# Fitting a nanobody to a helical face of a DUF5655 protein

How does a binder grip a surface made largely of short or greasy side chains? This site, on a DUF5655 domain-containing protein from Actinomycetota, is mostly helical, with alanines and leucines among a histidine and some aspartates. A binder must cover the nonpolar patches without stranding polar groups. All structures and outcomes here are computed, and only experiments could confirm them.

Target sequence: MSVEDYLATAPEHERPVAAALIAHAAGLEEAVVEPVSVGLILKRRSTFVMARTMTRWVSLGISLPRVVADPAPDRKVQQYSSTYHHVWNVRTVDDLLPLLGLVDEAYEADA

Starting nanobody: QVQLVETGGGLVQAGGSLRLSCATSGFILSRNVNGWYRQAPGKERELVASIFRAGVTIYADSVKGRFTISRDNAKNTISLEMNSLKPDDTAVYYCNILLLGGGSEHNWGQGTQVTVSS

Here is the predicted structure of the unmutated complex.
């Protein structure tokens, strides 16, 4: 499935958020956007962002080299070796935009 | 010192066109997310259009096919071309730059009024 096919078939609540995330990822030179069964992932050396389609929101997972408290994640932060998986519930593009700096940080850390 | 200044608002008849311009200083437009928002009386501010670092654009469903966002990095301007205007497009329009470093930070202009009459 291509990214374009994914967007065309994505649920209405997710489509604007997914489009914005894809638009942002286009500026991350080594990032690959990959549709998966549960949503979208961004990969560089590994998966650094997972956007999961939920009933009324997108569950945005970001793998960071530190624990982030602000903005507060919507789930308990899970540590995997030297990385920390954070989850934010994203309903609109305006919910996504403040997190894009963290997407950049996750990308840079996955060098 | 940073600035965002919107121009090009005004009164136009339905079906008409306007071009909004945002003069910016103190920003590198190609390293940030640039956008236009609007706020109609009694409503919350809403995203109209964004242009991302790689030049990819997104639009609100209500304006797709009628509005075009662009930026000129050399002139430090963000523009919104508005065609086929409707009374429902009446709002104050705000230019926005989202700075991506650290945590993301919105920077807003003062707004320009667009009024579409029937």
């Amino acid at each position: 499935m291509s990214v374009e096919d994914y967007l065309a078939t994505a649920p209405e609540h997710e489509r604007p958020v997914a489009a914005a995330l894809i638009a942002h990822a286009a500026g991350l030179e080594e990032a690959v956007v990959e549709p998966v069964s549960v949503g979208l992932i961004l990969k560089r050396r590994s998966t650094f962002v997972m956007a999961r389609t939920m009933t009324r929101w997108v569950s945005l997972g970001i793998s960071l080299p530190r624990v982030v408290a602000d903005p507060a994640p919507d789930r308990k932060v899970q540590q995997y070796s030297s990385t920390y998986h954070h989850v934010w519930n994203v309903r609109t593009v305006d919910d996504l935009l403040p997190l894009l700096g963290l997407v950049d940080e996750a990308y840079e850390a996955d060098a | 010192q940073v600035q965002l200044v919107e121009t090009g608002g005004g009164l136009v008849q339905a079906g008409g066109s306007l071009r909004l311009s945002c003069a910016t200083s103190g920003f590198i437009l190609s390293r940030n997310v640039n956008g236009w928002y609007r706020q109609a009386p009694g409503k919350e501010r809403e995203l109209v259009a964004s242009i991302f670092r790689a030049g990819v654009t997104i639009y609100a469903d209500s304006v797709k096919g009628r509005f075009t966002i662009s930026r000129d990095n050399a002139k430090n301007t963000i523009s919104l071309e508005m065609n086929s205007l409707k009374p429902d497009d009446t709002a104050v329009y705000y230019c926005n730059i989202l700075l991506l470093g650290g945590g993301s930070e919105h920077n807003w202009g003062q707004g320009t009024q667009v009024t579409v009459s029937s």

Numbering is sequential along each chain, not by an antibody scheme. Mutations are always in the binder, and each round is compared with the working design, the best so far.

## CDR3 and CDR2 along the helices

Q: In CDR3, binder Leu100 packs against target His24 and Leu100. Binder Ser104 rests on target Pro98 and hydrogen-bonds to the backbone there and at Gly101. L100Y/S104R is predicted to bind better: agree or disagree?

A: Disagree; it is predicted to bind far worse. Tyr100 adds a hydrogen bond to target His24, while Arg104 loses both backbone bonds. Either larger side chain may crowd the site.

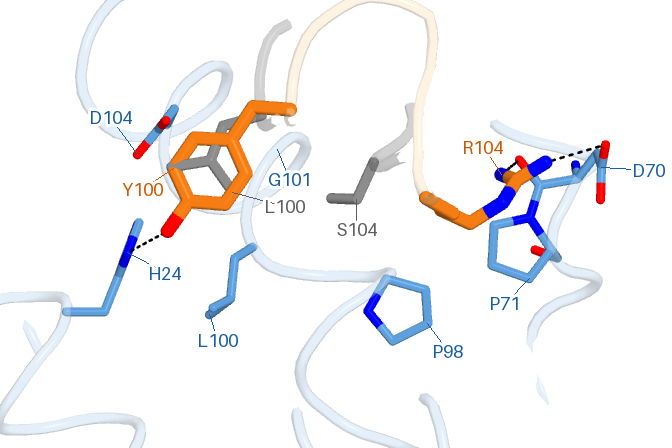
L100Y/S104R near target His24, Pro98, Leu100 and Gly101, with old side chains gray, new ones orange and target residues blue. The close-ups each come from a single predicted structure, whose polar contacts are dashed; the description keeps to bonds found in a majority of the models.

Q: In CDR3, Leu99 has no lasting target contact and Gly102 grazes target Leu102. How does L99V/G102P fare?

A: It fares better in the prediction and becomes the working design. Val99 still makes no stable contact, Pro102 brushes target Arg66 and Leu102, and binder Ser104 loses its bond to Pro98. Contacts don't explain the gain, though proline may stiffen the loop.

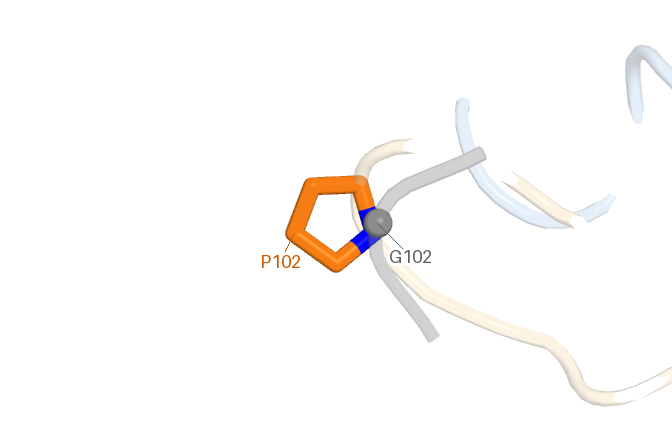
G102P, with no target residue near enough to draw.

Q: Ala54 in CDR2 touches target Ala26, and binder Leu100 sits against target Leu100. Does A54G/L100F improve predicted affinity?

A: No, it drops sharply. Phe100 also reaches target His24 and Gly101, but Gly54 loses its contact and binder Ile58 leaves target Val93. The ring may displace the binder, or glycine may loosen CDR2.

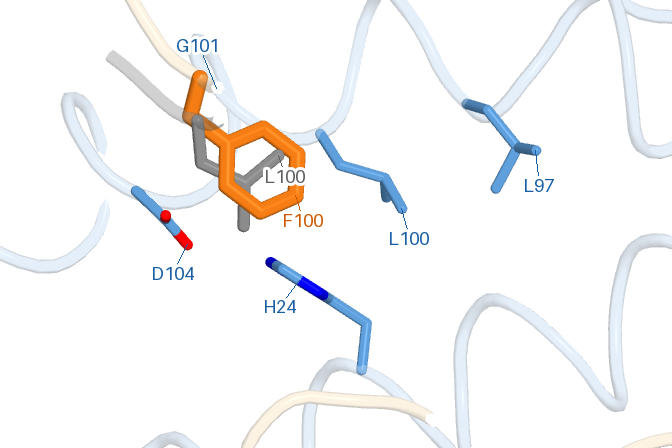
L100F beside target His24, Leu100 and Gly101.

Q: Val56 in CDR2 covers target Ala23, while binder Ser104 touches Pro98 and bonds to the target's Gly101 backbone. Can I order V56L/S104G without expecting to lose binding?

A: Yes, predicted binding holds steady, so the working design stays. Leu56 still covers Ala23, Gly104 only skims Pro98, and binder Leu100 picks up target His24. The serine's hydrogen bond seems dispensable here.

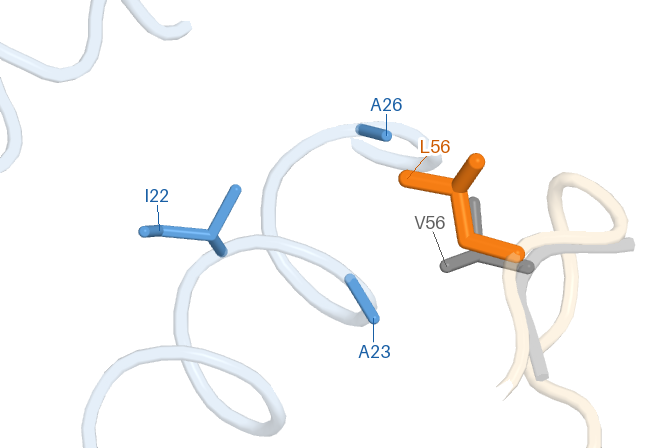
V56L near target Ile22, Ala23 and Ala26.

Q: Arg53 in CDR2 hydrogen-bonds to target His24 and forms a salt bridge with Asp104, and binder Leu100 meets target Leu100. After R53Y/L100I, is binding more or less avid?

A: Much less avid, the prediction says. Ile100 keeps its partner. Tyr53 lies against target His24 and Gly27 and hydrogen-bonds to Asp104, but cannot balance its charge, which may be the cost.

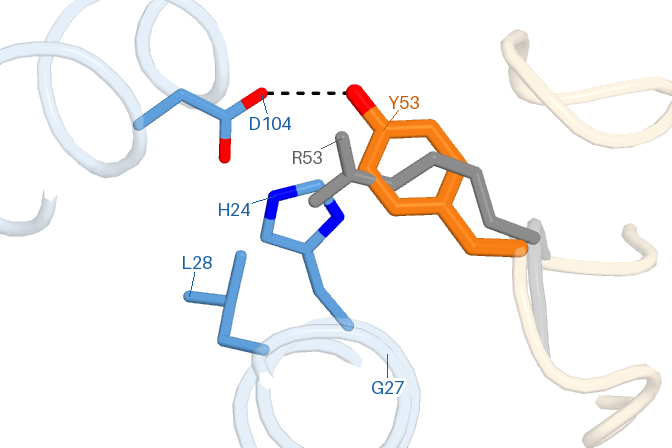
R53Y among target His24, Gly27, Leu28 and Asp104.

Q: Binder Val56 touches target Ala23, and binder Ser104 contacts target Pro98 and Gly101. V56I/S104W should bind better: agree or disagree?

A: Disagree; computed binding is far worse. Ile56 adds target Ala26, and Trp104 keeps Pro98 without the backbone bond. Since glycine is tolerated at binder position 104, tryptophan's bulk is a likelier problem than the missing bond.

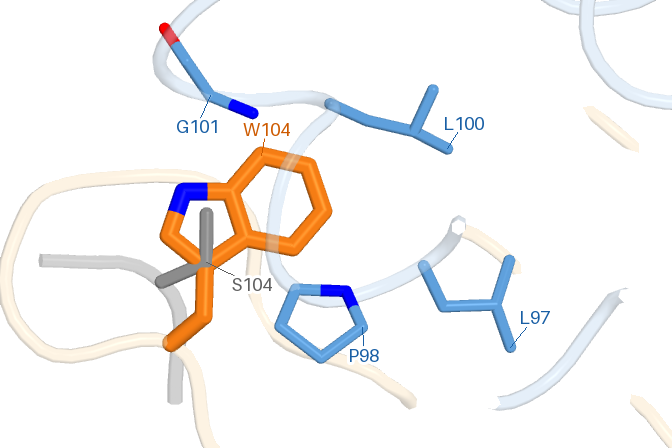
S104W beside target Leu97, Pro98 and Gly101.

Q: Binder Val56 rests on target Ala23, and His106 in CDR3 on target Leu97. How does V56Y/H106K fare?

A: It fares far worse in the prediction. Tyr56 spans target Ala23 and Ala26, while Lys106 trades Leu97 for a salt bridge with Asp94. Those contacts don't account for the drop.

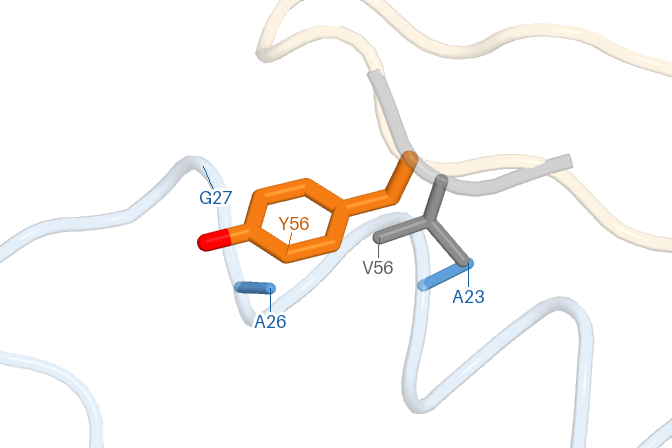
V56Y near target Ala23, Ala26 and Gly27.

## CDR2 over the alanine patch

Q: Binder Phe52 lies across target Ala20, Ala23, His24 and Leu97, with binder Val56 also on Ala23. Does F52H/V56A improve predicted affinity?

A: No, it falls steeply, and the binder cannot be placed with confidence. Alanines leave room for a broad nonpolar partner, so a more polar ring and a shorter neighbour probably cover them poorly.

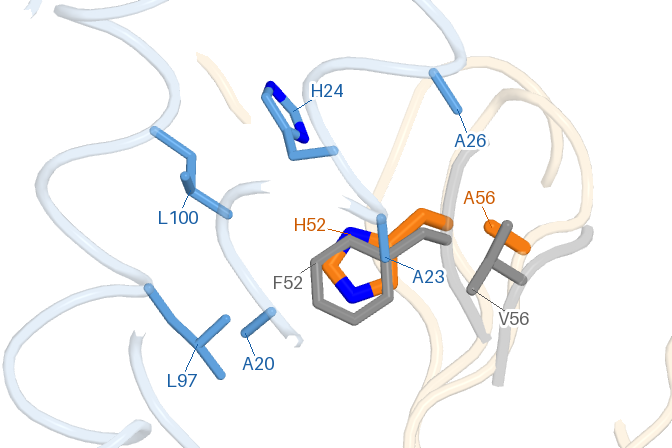
F52H/V56A with target Ala20, Ala23, His24 and Leu97.

Q: Next to Phe52 on that patch, binder Arg53 engages target His24 and Asp104. Can I order F52V/R53T and expect to keep binding?

A: No, a large loss is predicted, and no reliable binding position emerges. Removing the ring and the charge together plausibly strips CDR2 of its anchors.

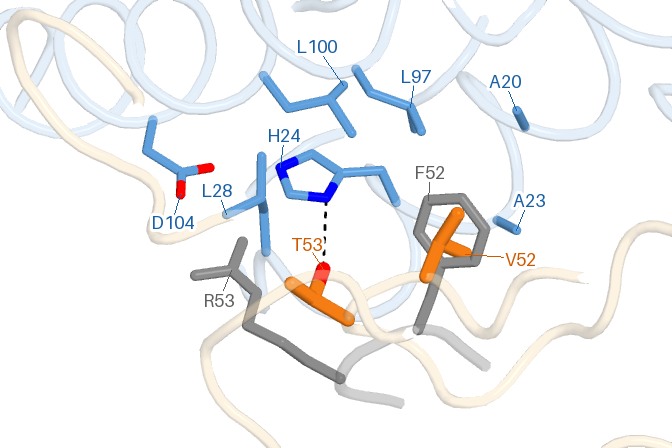
F52V/R53T with target Ala20, Ala23, His24 and Asp104.

## The edges of the interface

Q: Neither Arg31 in CDR1 nor Gly103 in CDR3 has a stable target contact. After R31K/G103R, is binding more or less avid?

A: More avid, by prediction, and this becomes the working design. Lys31 stays uninvolved, while Arg103 packs against Asp70 in a target loop and forms a salt bridge with it. That charge pair is the likely benefit.

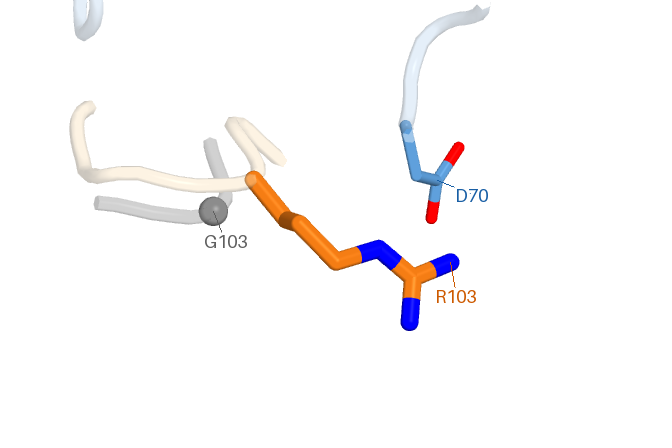
G103R with target Asp70.

Q: Binder Val56 covers target Ala23, and binder Arg103 pairs with target Asp70. V56E/R103K should bind better: agree or disagree?

A: Disagree; predicted binding is about equal, and neither mutation is kept. Glu56 touches target Ala23 and Ala26, Lys103 keeps the salt bridge without the packing, and binder Ser104 loses its backbone bond. Positive charge at 103 seems to matter more than arginine's shape.

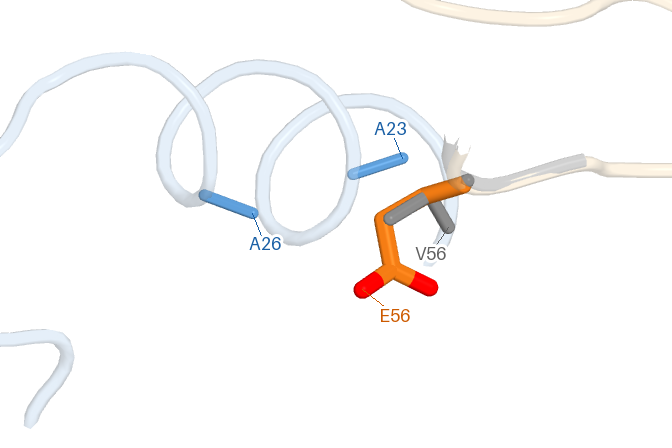
V56E beside target Ala23 and Ala26.

Q: Binder Lys31 has no regular partner, and binder Val56 touches target Ala23. How does K31R/V56L fare?

A: About equally in the prediction, leaving the working design unchanged. Arg31 makes no lasting contact and Leu56 keeps Ala23. Restoring Arg31 at no apparent cost points to G103R as the source of the earlier gain.

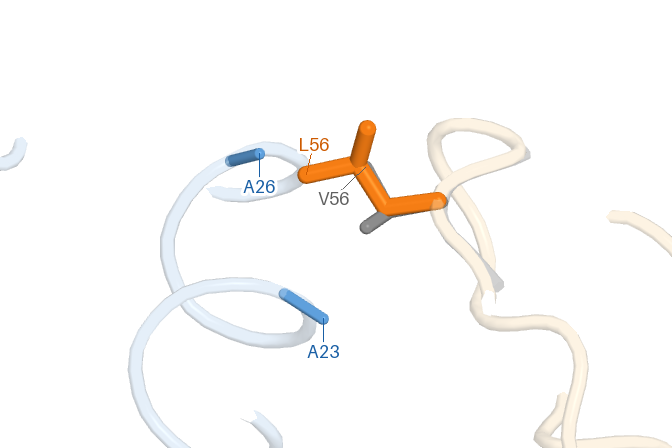
V56L beside target Ala23 and Ala26.

## Around target Leu97 and its neighbours

Q: Leu98 in CDR3 packs against target Leu97, and binder Pro102 grazes target Arg66 and Leu102. Does L98Q/P102T improve predicted affinity?

A: No, it drops heavily. Gln98 still meets Leu97, and Thr102 brushes only Arg66. Binder Arg103 loses its packing and Ser104 its backbone bond. A polar amide probably suits leucine poorly, and the loop may relax without proline.

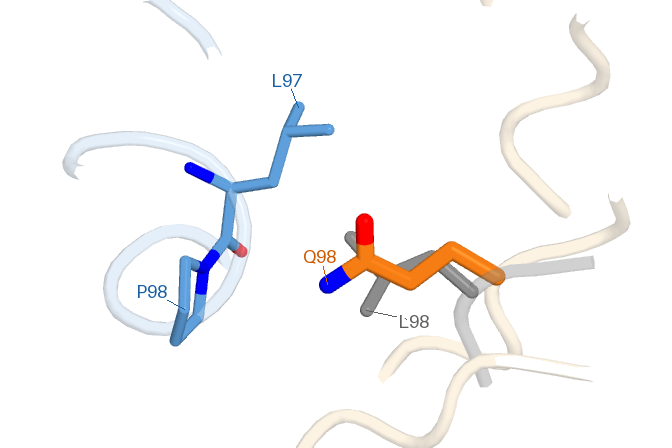
L98Q beside target Leu97 and Pro98.

Q: Binder Arg53 engages target His24 and Asp104, while binder Ser104 contacts target Pro98 and Gly101. Can I order R53E/S104T and expect to keep binding?

A: No, predicted binding falls a long way. Thr104 preserves serine's contacts, though binder Arg103 no longer packs against Asp70. Glu53 still bonds to His24 but puts a negative charge beside target Asp104, making repulsion the likely cause.

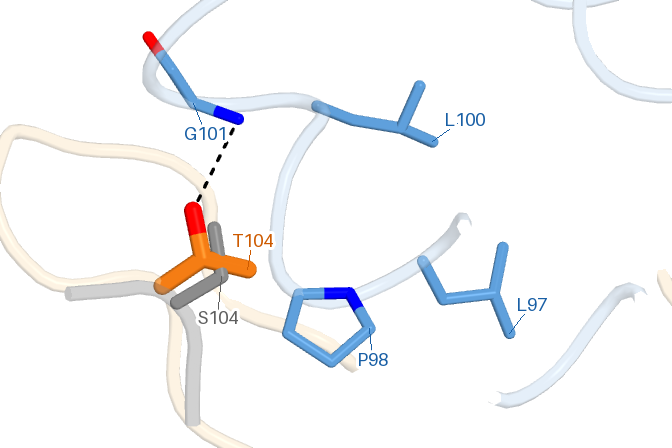
S104T near target Leu97, Pro98 and Gly101.

Q: Binder Leu98 rests on target Leu97, and Gly101 in CDR3 skims target Gly101 and Leu102. After L98M/G101L, is binding more or less avid?

A: Less avid, the prediction suggests. Met98 adds target Pro98, and Leu101 merely grazes target Gly101 and Asp104. Binder Ser104 regains its bond to Pro98 as Arg103 loses its packing, hinting at a less suitable loop shape.

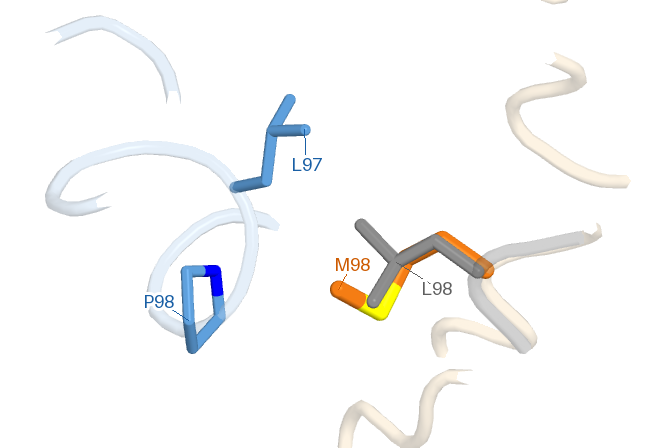
L98M beside target Leu97 and Pro98.

Q: Ile58 in CDR2 packs against target Ala19, Ala20 and Val93, and binder Pro102 lightly touches target Arg66 and Leu102. I58P/P102F should bind better: agree or disagree?

A: Disagree; it is predicted to bind far worse. Pro58 only brushes target Ala23, Phe102 settles on target Glu105, and binder Arg103 loses its packing. Uncovering the nonpolar patch probably hurts, and either mutation could distort the backbone.

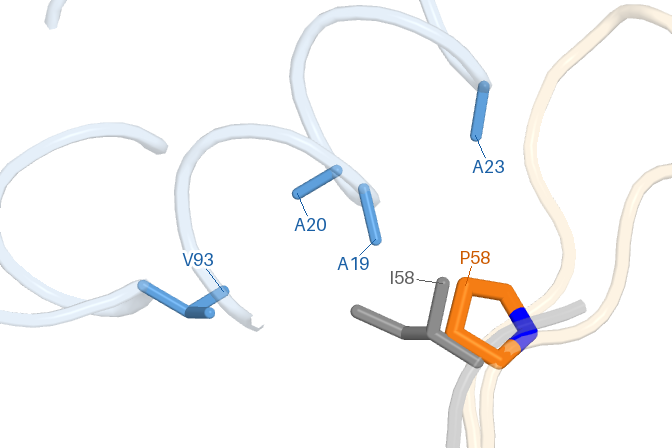
I58P near target Ala19, Ala20, Ala23 and Val93.

Q: Binder Val56 covers target Ala23, while binder His106 now only grazes target Leu97. How does V56Y/H106R fare?

A: It fares worse in the prediction. Tyr56 adds target Ala26. Arg106 touches Pro98 and forms a salt bridge and a backbone hydrogen bond with target Asp94, while binder Ser104 loses its bond to Gly101. Tyr56 may be too bulky, or a cation at 106 unhelpful, but the two are not tested apart.

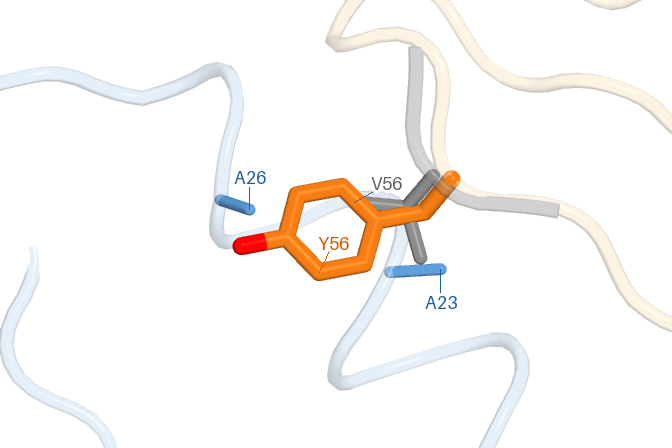
V56Y beside target Ala23 and Ala26.

Q: Binder Phe52 spans target Ala20, Ala23, His24 and Leu97, and binder Gly101 skims target Gly101 and Leu102. Does F52H/G101T improve predicted affinity?

A: No, it drops sharply. Thr101 keeps glycine's light contacts, but His52 holds only Ala23. Binder Ile58 leaves target Val93, while binder Leu100 gains His24. Poorer coverage of the alanine patch is the likely reason.

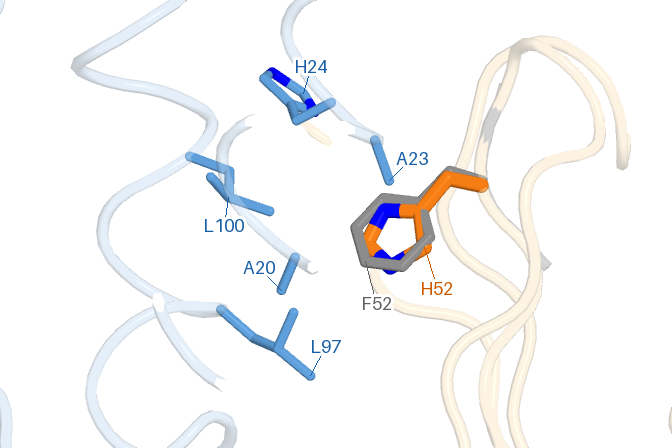
F52H among target Ala20, Ala23, His24 and Leu97.

## What this target wants

The best design carries R31K/L99V/G102P/G103R. It is predicted to bind far better than the starting nanobody, with a confidently modelled interface.

Final nanobody: QVQLVETGGGLVQAGGSLRLSCATSGFILSKNVNGWYRQAPGKERELVASIFRAGVTIYADSVKGRFTISRDNAKNTISLEMNSLKPDDTAVYYCNILVLGPRSEHNWGQGTQVTVSS

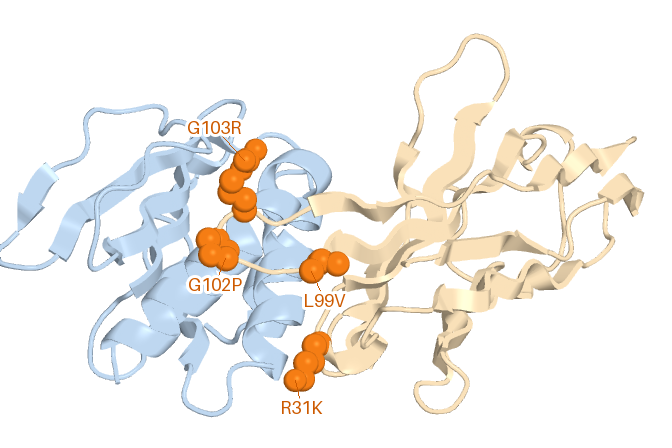
The final complex, with the target pale blue, the binder pale orange and side chains that differ from the start as orange spheres.

Mutations come in pairs, so lessons about single positions are inferences. The predictions favor a nonpolar centre: binder Phe52 across target Ala20, Ala23, His24 and Leu97, Ile58 on Ala19, Ala20 and Val93, and Ala54 on Ala26. Binder Leu98 and Leu100 meet target Leu97 and Leu100. In the framework, Leu47 covers target Val93 and Tyr37 hydrogen-bonds to Asp94, though neither is varied.

Around that centre, they favor positive charges: binder Arg53 facing target Asp104, and arginine or lysine at 103 facing Asp70. CDR3 does best with Pro102 and a small residue at 104. Binder position 56 tolerates valine, leucine or glutamate.

The predictions argue against shrinking Phe52 or making it polar, removing or reversing the charge at 53, putting proline at 58, and adding bulk at binder positions 100, 101 or 104. Tyrosine at 56 combined with a cation at 106 is also best avoided, despite its extra contacts.